# Side-chain substitutions in a minibinder against a bacterial gamma-glutamylcyclotransferase family protein

Target sequence: MALVFVYGTLLRGERNHALLGRASFGGEGRTLPAFELAHMGAYPALVAGGRVAVSGEVWDVDAATLASIDELEEVPTLYQRKRIPLEDGRVVETYLMPSESTTGARRIESGDWKRRAD

Starting binder sequence: SEELREILEEIKRILRKAGVNPAKIPEEVLEDFAEIVLPNLLARRRARRRARGEDDDDDDDDQ

Predicted starting complex, target first:
């Protein structure tokens, strides 16, 4: 089992949420204000090294589900899975995109994918 | 690696402000996170230096 922080298309109500299957909901979560959230079009990318705290959800997933998420996120070529501390002190797995892969993409200053239109 | 140490201390400061004792988080996790953040912060500093005579980016002052 692993705690995964999701912040984009895997959120409840977003198009890939069903991939989490039978995972247990671990509540809402928020990163430290040390990131940027990039608007890549149909999905966001979490980029380390900014000033934004990114909002999302924590899900407790089994190894098979974690492997399915890695495949969806095209690990390691598109995203890299890394452990990070959340604002509440939990250590979670999440998916980061290299900064250079997000060049020119709009930043979502709210840190909240659900507010991407604001 | 002075920058790495500074970023690590900033991470701990943010955690304390949020009410989280950094000692409860494995030091390896905090160090790995600091290393993840550092290259992008250094790149931002270089971009700030260029922006004072080139294109716009965030306004930081170190090289």
């Amino acid at each position: 089992m692993a705690l995964v922080f999701v912040y984009g298309t895997l959120l409840r109500g977003e198009r890939n949420h069903a991939l989490l299957g039978r995972a247990s909901f671990g509540g809402e979560g928020r990163t430290l204000p040390a990131f940027e959230l990039a608007h890549m079009g149909a999905y966001p990318a979490l980029v380390a090294g900014g000033r934004v705290a990114v909002s999302g959800e924590v899900w407790d997933v089994d190894a098979a589900t974690l492997a399915s998420i890695d495949e969806l996120e095209e690990v390691p070529t598109l995203y890299q899975r890394k452990r990070i501390p959340l604002e509440d002190g939990r250590v979670v797995e999440t998916y980061l995109m290299p900064s250079e892969s997000t060049t020119g993409a709009r930043r979502i200053e709210s840190g909240d994918w659900k507010r991407r239109a604001d | 690696s002075e920058e790495l140490r500074e970023i690590l201390e900033e991470i701990k400061r943010i955690l304390r402000k949020a009410g989280v004792n950094p000692a409860k988080i494995p030091e390896e996790v905090l160090e790995d996170f600091a290393e993840i953040v550092l290259p992008n912060l250094l790149a931002r500093r270089r971009a700030r230096r260029r922006a004072r005579g080139e294109d716009d980016d965030d306004d930081d002052d170190d090289q």

The 63-residue binder met its target through two helices and their connecting loop. Helix 1 lay against target Leu32 and Pro33, and the loop against Asp88 and Gly89. Helix 2 crossed the target's strands, placing binder Phe33 among Leu32, Ala34, Phe35, Ile84 and Pro85, and continued past target Ala48 and Gly49.

All structures and outcomes here came from computation, and no affinity was measured. Every substitution was made in the binder, on the best sequence so far, called the working design.

## Ile14Thr and Glu28Met

Ile14Thr with Glu28Met left predicted binding unchanged. The smaller threonine still rested on target Leu32 and Pro33, while methionine gave up the salt bridge to target Arg83, suggesting that this charge pair contributed little. Neither substitution was kept.

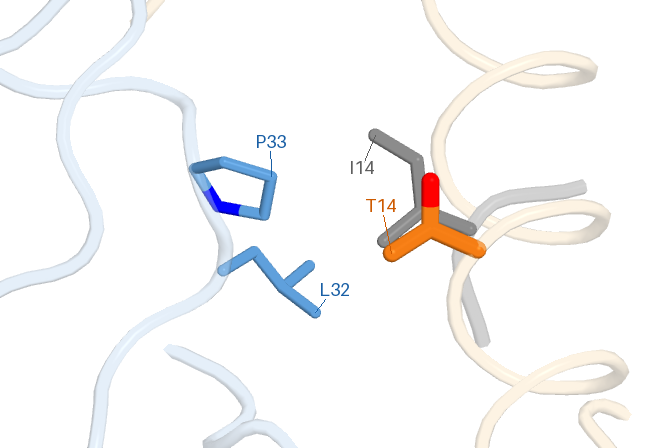
Ile14Thr beside target Leu32 and Pro33, with the old side chain gray, the new one orange and target residues blue. Throughout, dashed lines are the polar contacts of just the one model drawn; the description keeps to bonds found in a majority of the models.

## Asn40Ser and Arg44Ala

Computed binding held level with Asn40Ser and Arg44Ala. Serine preserved asparagine's hydrogen bond to the target Ala48 backbone and added contact with Gly49. Alanine lost arginine's salt bridge to target Glu36 and its hydrogen bond to the Gly49 backbone. Gain and loss may have cancelled, and the working design stayed as it was.

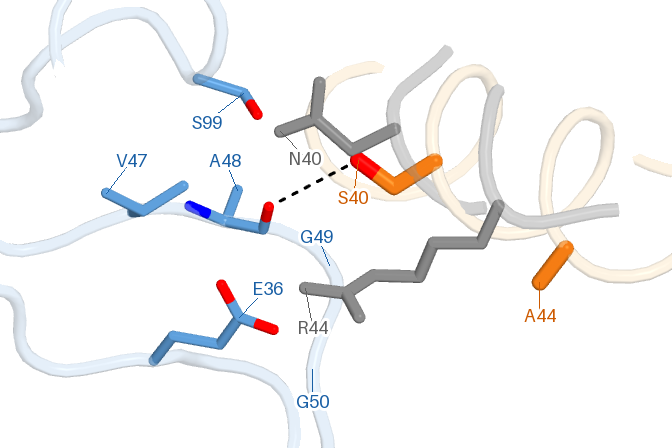
Asn40Ser and Arg44Ala near target Glu36, Ala48 and Gly49.

## Glu28Leu

Glu28Leu made no appreciable difference to predicted binding and was not retained. The salt bridge to target Arg83 disappeared, as did contact between binder Ile36 and target Leu96. The bridge again seemed dispensable, perhaps because water competes for such charges.

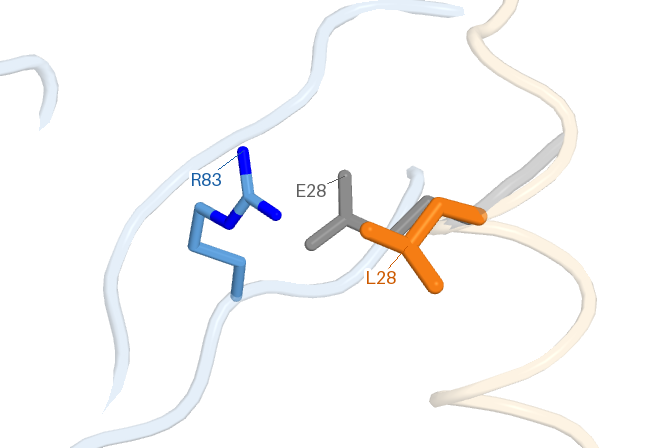
Glu28Leu beside target Arg83.

## Val20Leu

With Val20Leu, computed binding went down sharply, and the design was discarded. Valine had nestled against target Asp88 and Gly89, but with leucine the complex could not be modelled reliably. The longer side chain may have crowded the two loops.

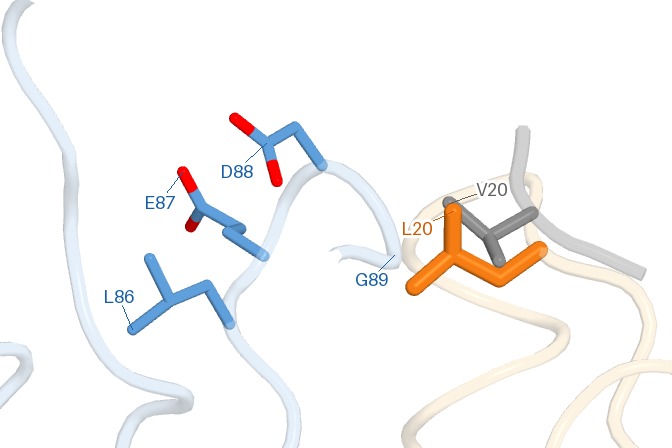
Val20Leu beside the target loop around Asp88 and Gly89.

## Asn40Ser and Leu41Arg

Predicted binding was improved by Asn40Ser with Leu41Arg, and this became the working design. Serine kept the hydrogen bond to the target Ala48 backbone and also touched Gly49. Where leucine had merely leaned on Gly49, arginine hydrogen-bonded to its backbone, despite the like charge of target Arg51 nearby. Glycine leaves its backbone accessible, which may suit polar partners, but this comparison could not divide the credit.

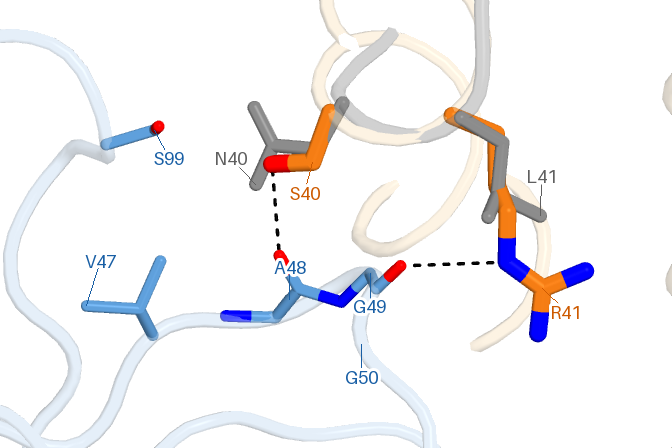
Asn40Ser and Leu41Arg beside target Ala48, Gly49 and Gly50.

## Val20Ile and Arg44Gln

Val20Ile with Arg44Gln was expected to hurt and was dropped. Isoleucine still met target Asp88 and Gly89, but binder Ile25 lost its contact with Gly89. Glutamine retained arginine's hydrogen bond to the target Gly49 backbone without the accompanying packing. Extra bulk at position 20 was again a suspect, though either substitution could have been responsible.

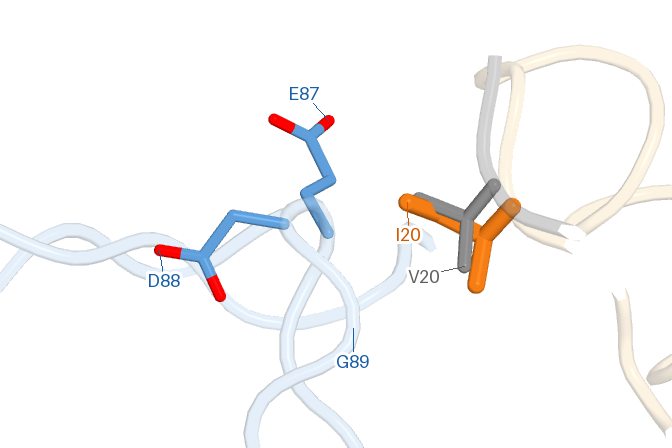
Val20Ile beside target Glu87, Asp88 and Gly89.

## Leu30Val

Leu30Val reduced predicted binding, so leucine stayed. It had only grazed target Pro85, and valine made no lasting contact. So small a loss hardly explained the result, although valine's weaker preference for helices might have contributed.

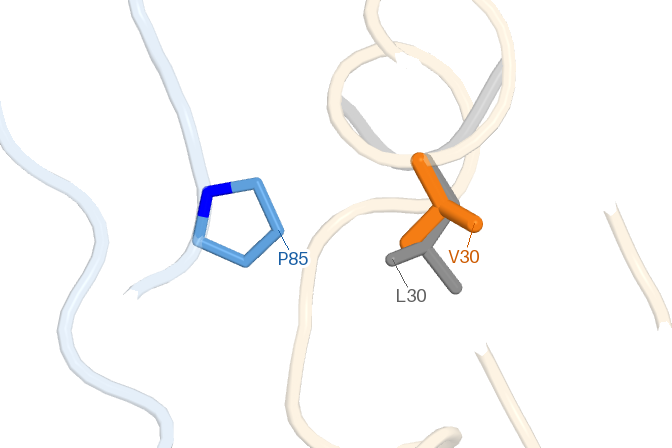
Leu30Val near target Pro85.

## Leu30Phe

Computed binding also went down with Leu30Phe, which was set aside. The aromatic ring failed to replace leucine's light touch on target Pro85. Since smaller and larger residues both did worse, leucine's shape may have supported the binder's own fold.

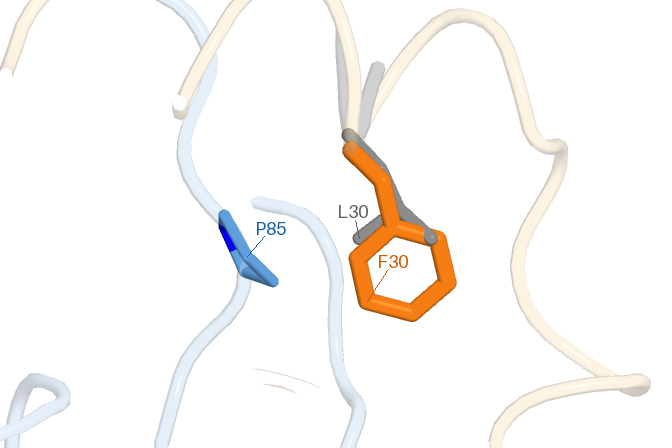
Leu30Phe near target Pro85.

## Val37Ile

Val37Ile was expected to help and entered the working design. Valine had brushed target Ala34, Ala48 and Gly49, whereas isoleucine brushed only Ala34 and Gly49. These contacts did not account for the gain; isoleucine's somewhat better fit to a helix was one possibility.

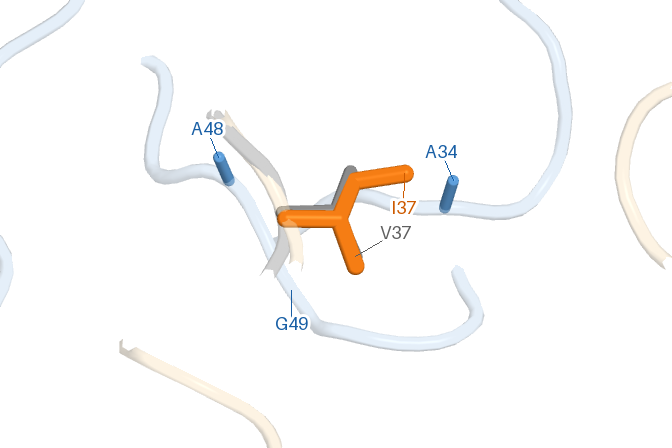
Val37Ile near target Ala34, Ala48 and Gly49.

## Ile14Val and Arg44Met

Predicted binding was unchanged by Ile14Val with Arg44Met, and neither was adopted. Valine kept contact with target Pro33 but not Leu32. Methionine only skimmed target Gly49, surrendering arginine's hydrogen bond there and its salt bridge to Glu36. Those interactions appeared less important than they looked.

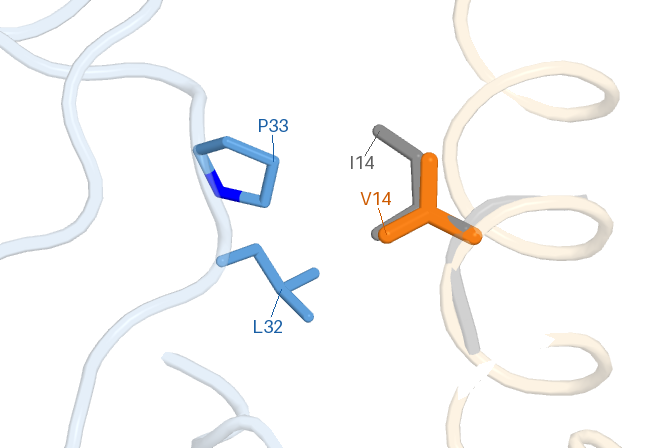
Ile14Val beside target Leu32 and Pro33.

## Ala47Arg

Ala47Arg left computed binding about where it was, and alanine remained. Neither side chain engaged the target from this point on helix 2, so the added charge presumably found no partner there.

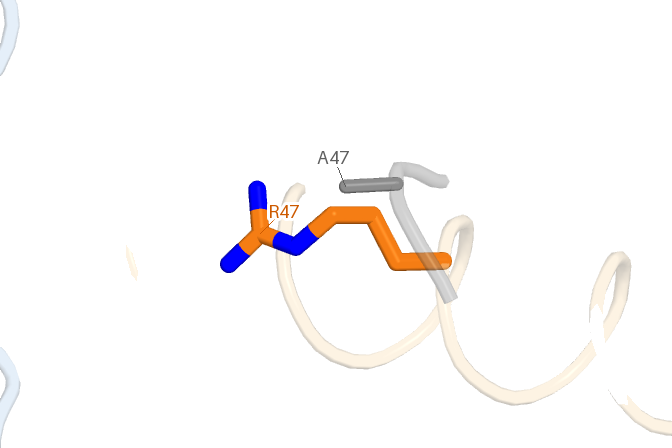
Ala47Arg, with no target residue close enough to be drawn.

## Ile37His and Ser40Thr

Together, Ile37His and Ser40Thr lowered predicted binding and were not carried forward. Histidine made fuller contact than isoleucine, resting on target Ala34 and Ala48 and hydrogen-bonding to the Gly49 backbone. Threonine traded serine's Gly49 contact for a hydrogen bond to the Ala48 backbone. However, binder Arg44 lost its hydrogen bond to Gly49, and binder Glu10 its salt bridge to target Arg51. The new contacts may have displaced more useful ones.

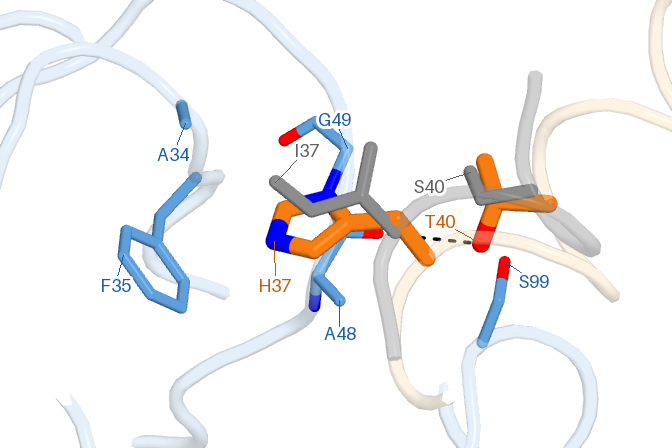
Ile37His and Ser40Thr near target Ala34, Ala48 and Gly49.

## Arg41Leu

The reversion Arg41Leu was expected to hurt, so arginine stayed. Leucine removed the like-charge approach to target Arg51 but found no stable contact, and the bridge from binder Glu10 to Arg51 vanished. This isolated arginine as a contributor, perhaps through positioning nearby polar groups.

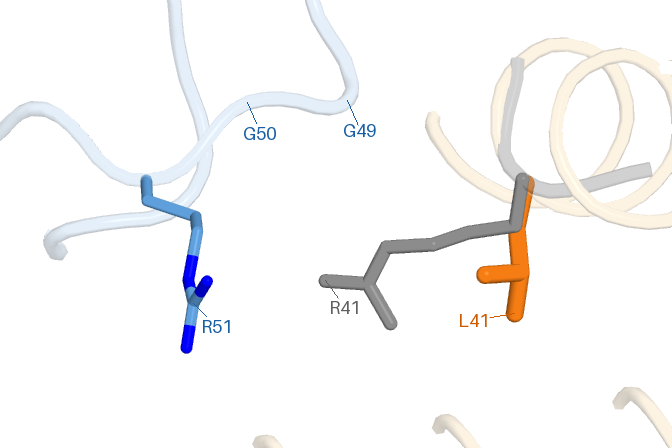
Arg41Leu near target Gly49, Gly50 and Arg51.

## Leu15Asn and Ser40Val

Computed binding fell steeply with Leu15Asn and Ser40Val, and both were discarded. Leucine had lain against target Leu32 and serine against Gly49, but the new design yielded no trustworthy placement. Asparagine may have spoiled a hydrophobic contact, or valine, which lacks a hydroxyl, may have suited the target backbone poorly.

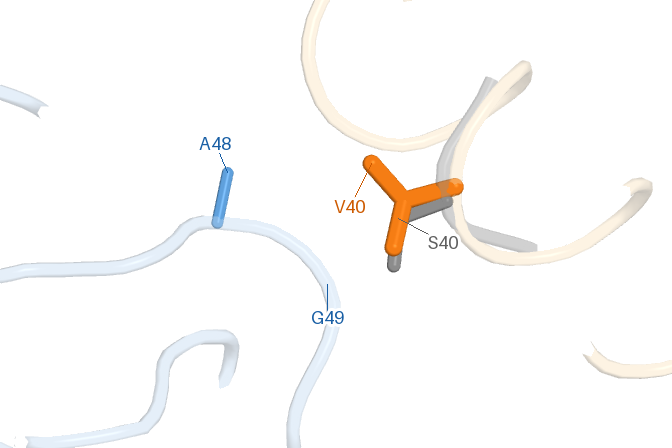
Ser40Val beside target Ala48 and Gly49.

## Ile11Val and Ile25Met

Predicted binding was reduced by Ile11Val with Ile25Met, leaving the working design in place. Valine lost isoleucine's faint contact with target Leu32, and methionine lay on target Pro85 instead of Gly89. The bridge between binder Glu10 and target Arg51 also went, possibly reflecting a shift in the binder's seating.

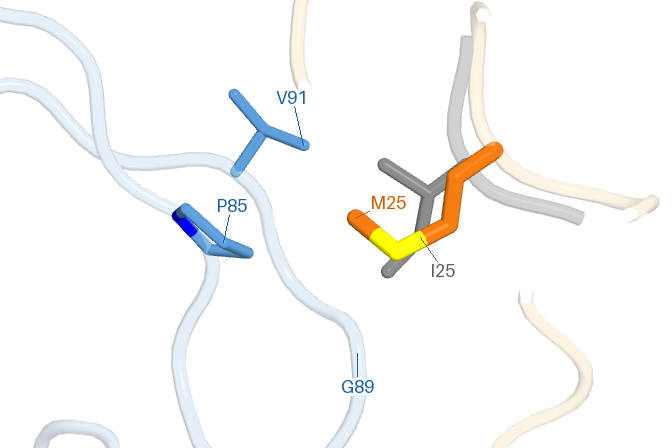
Ile25Met near target Pro85, Gly89 and Val91.

## Ile14Arg and Glu28Asn

Ile14Arg with Glu28Asn sent computed binding down and was not kept. Arginine held on to target Pro33 but not Leu32, while asparagine replaced the Arg83 salt bridge with a glancing contact. Both losses had been tolerated before, so the shift toward positive charge was a plausible, though unisolated, cause.

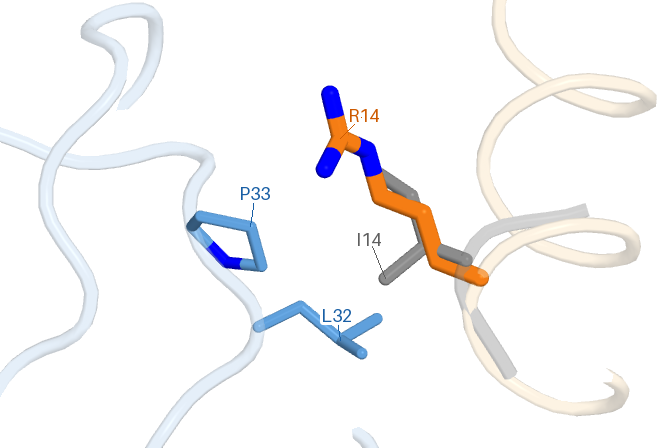
Ile14Arg beside target Leu32 and Pro33.

## Ile36Leu and Ser40Asn

Ile36Leu with Ser40Asn was neutral for predicted binding, and the working design stood. Leucine kept isoleucine's contact with target Lys82 and also reached Leu96. Asparagine exchanged serine's Gly49 contact for a hydrogen bond to the target Ala48 backbone. Both positions seemed to accept chemically similar residues.

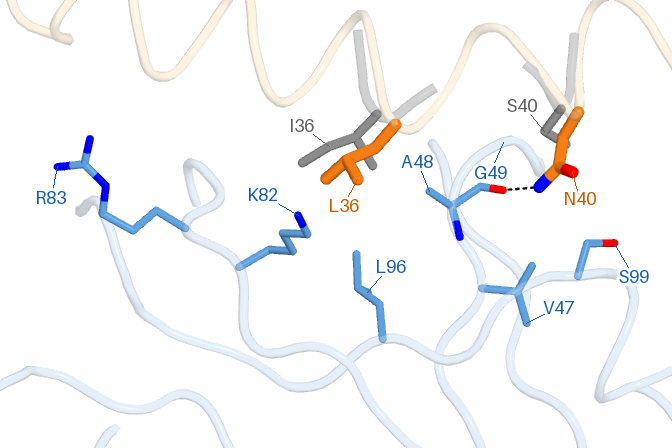
Ser40Asn and Ile36Leu near target Ala48, Gly49, Lys82 and Leu96.

## Ile11Val and Ile14Glu

Computed binding went up with Ile11Val and Ile14Glu, and both joined the working design. Valine still grazed target Leu32, while glutamate kept only the Pro33 contact. Elsewhere, binder Ala18 reached target Glu87, and binder Arg41 settled against Gly49 and hydrogen-bonded to its backbone. The benefit may thus have come from a subtle repositioning, attributable to neither substitution alone.

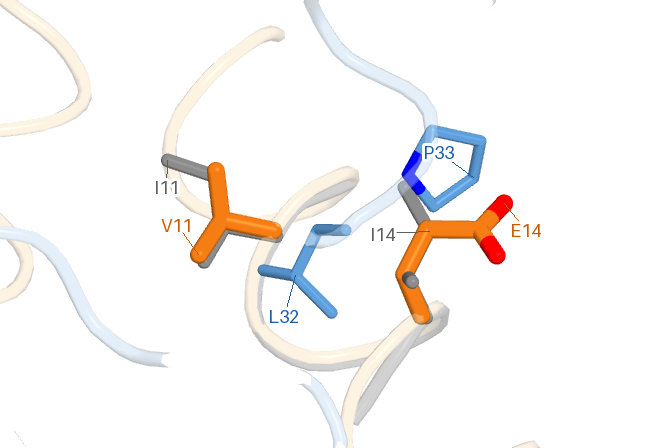
Ile14Glu and Ile11Val beside target Leu32 and Pro33.

## Pro39His

Pro39His improved predicted binding and was adopted. Neither residue made steady contact with the target, but proline lacks the backbone amide hydrogen that a helix needs, so replacing it may have relaxed helix 2. Binder Glu14 gained contact with target Leu32, Ile36 reached Leu96, and Glu28 recovered its bridge to Arg83. Meanwhile, binder Glu10 parted from target Arg51, Ile25 left Gly89, and Arg41 lost its hydrogen bond to Gly49.

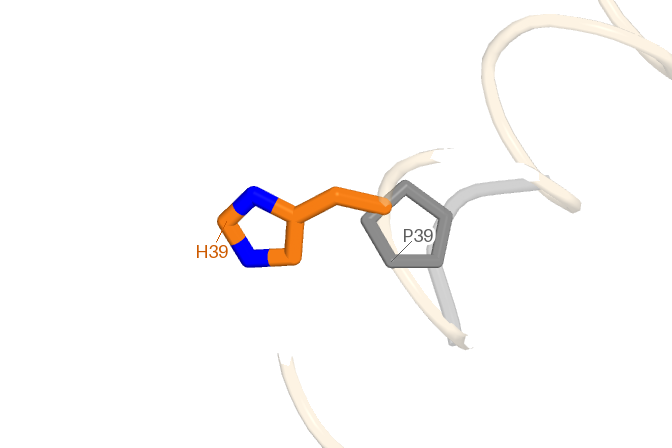
Pro39His, with no target residue near enough to be shown.

## The final design

The best design combined Ile11Val, Ile14Glu, Val37Ile, Pro39His, Asn40Ser and Leu41Arg. Its predicted binding was greatly improved over the start, and its interface was modelled with confidence.

Final binder sequence: SEELREILEEVKRELRKAGVNPAKIPEEVLEDFAEIILHSRLARRRARRRARGEDDDDDDDDQ

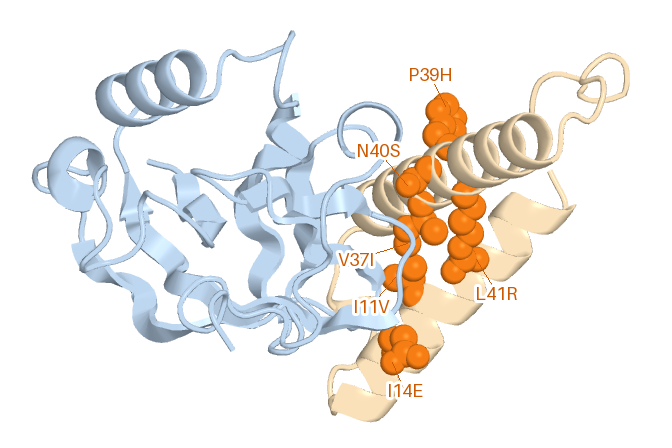
The final complex, with the target pale blue, the binder pale orange and side chains that differ from the start as orange spheres.

## What the predictions favored

The best model rested on hydrophobic contacts: binder Phe33 on target Phe35, Ile84 and Pro85, Leu15 on Leu32, Val29 on Val91, and Ile36 on Lys82 and Leu96. Phe33 and Val29 were never varied. Against target Asp88 and Gly89, the predictions favored compact valine at binder position 20.

Beside target Ala48 and Gly49, they favored serine or asparagine at binder position 40 and arginine over leucine at 41. Binder Glu28 and Arg44 formed salt bridges but appeared replaceable, and position 14 accepted threonine, valine or glutamate in the combinations tried. Leucine at 30, isoleucine at 37 and histidine over proline at 39 were preferred despite little direct contact.

The predictions argued against enlarging binder Val20, replacing Leu30 with valine or phenylalanine, and combining a polar residue at 15 with a nonpolar one at 40.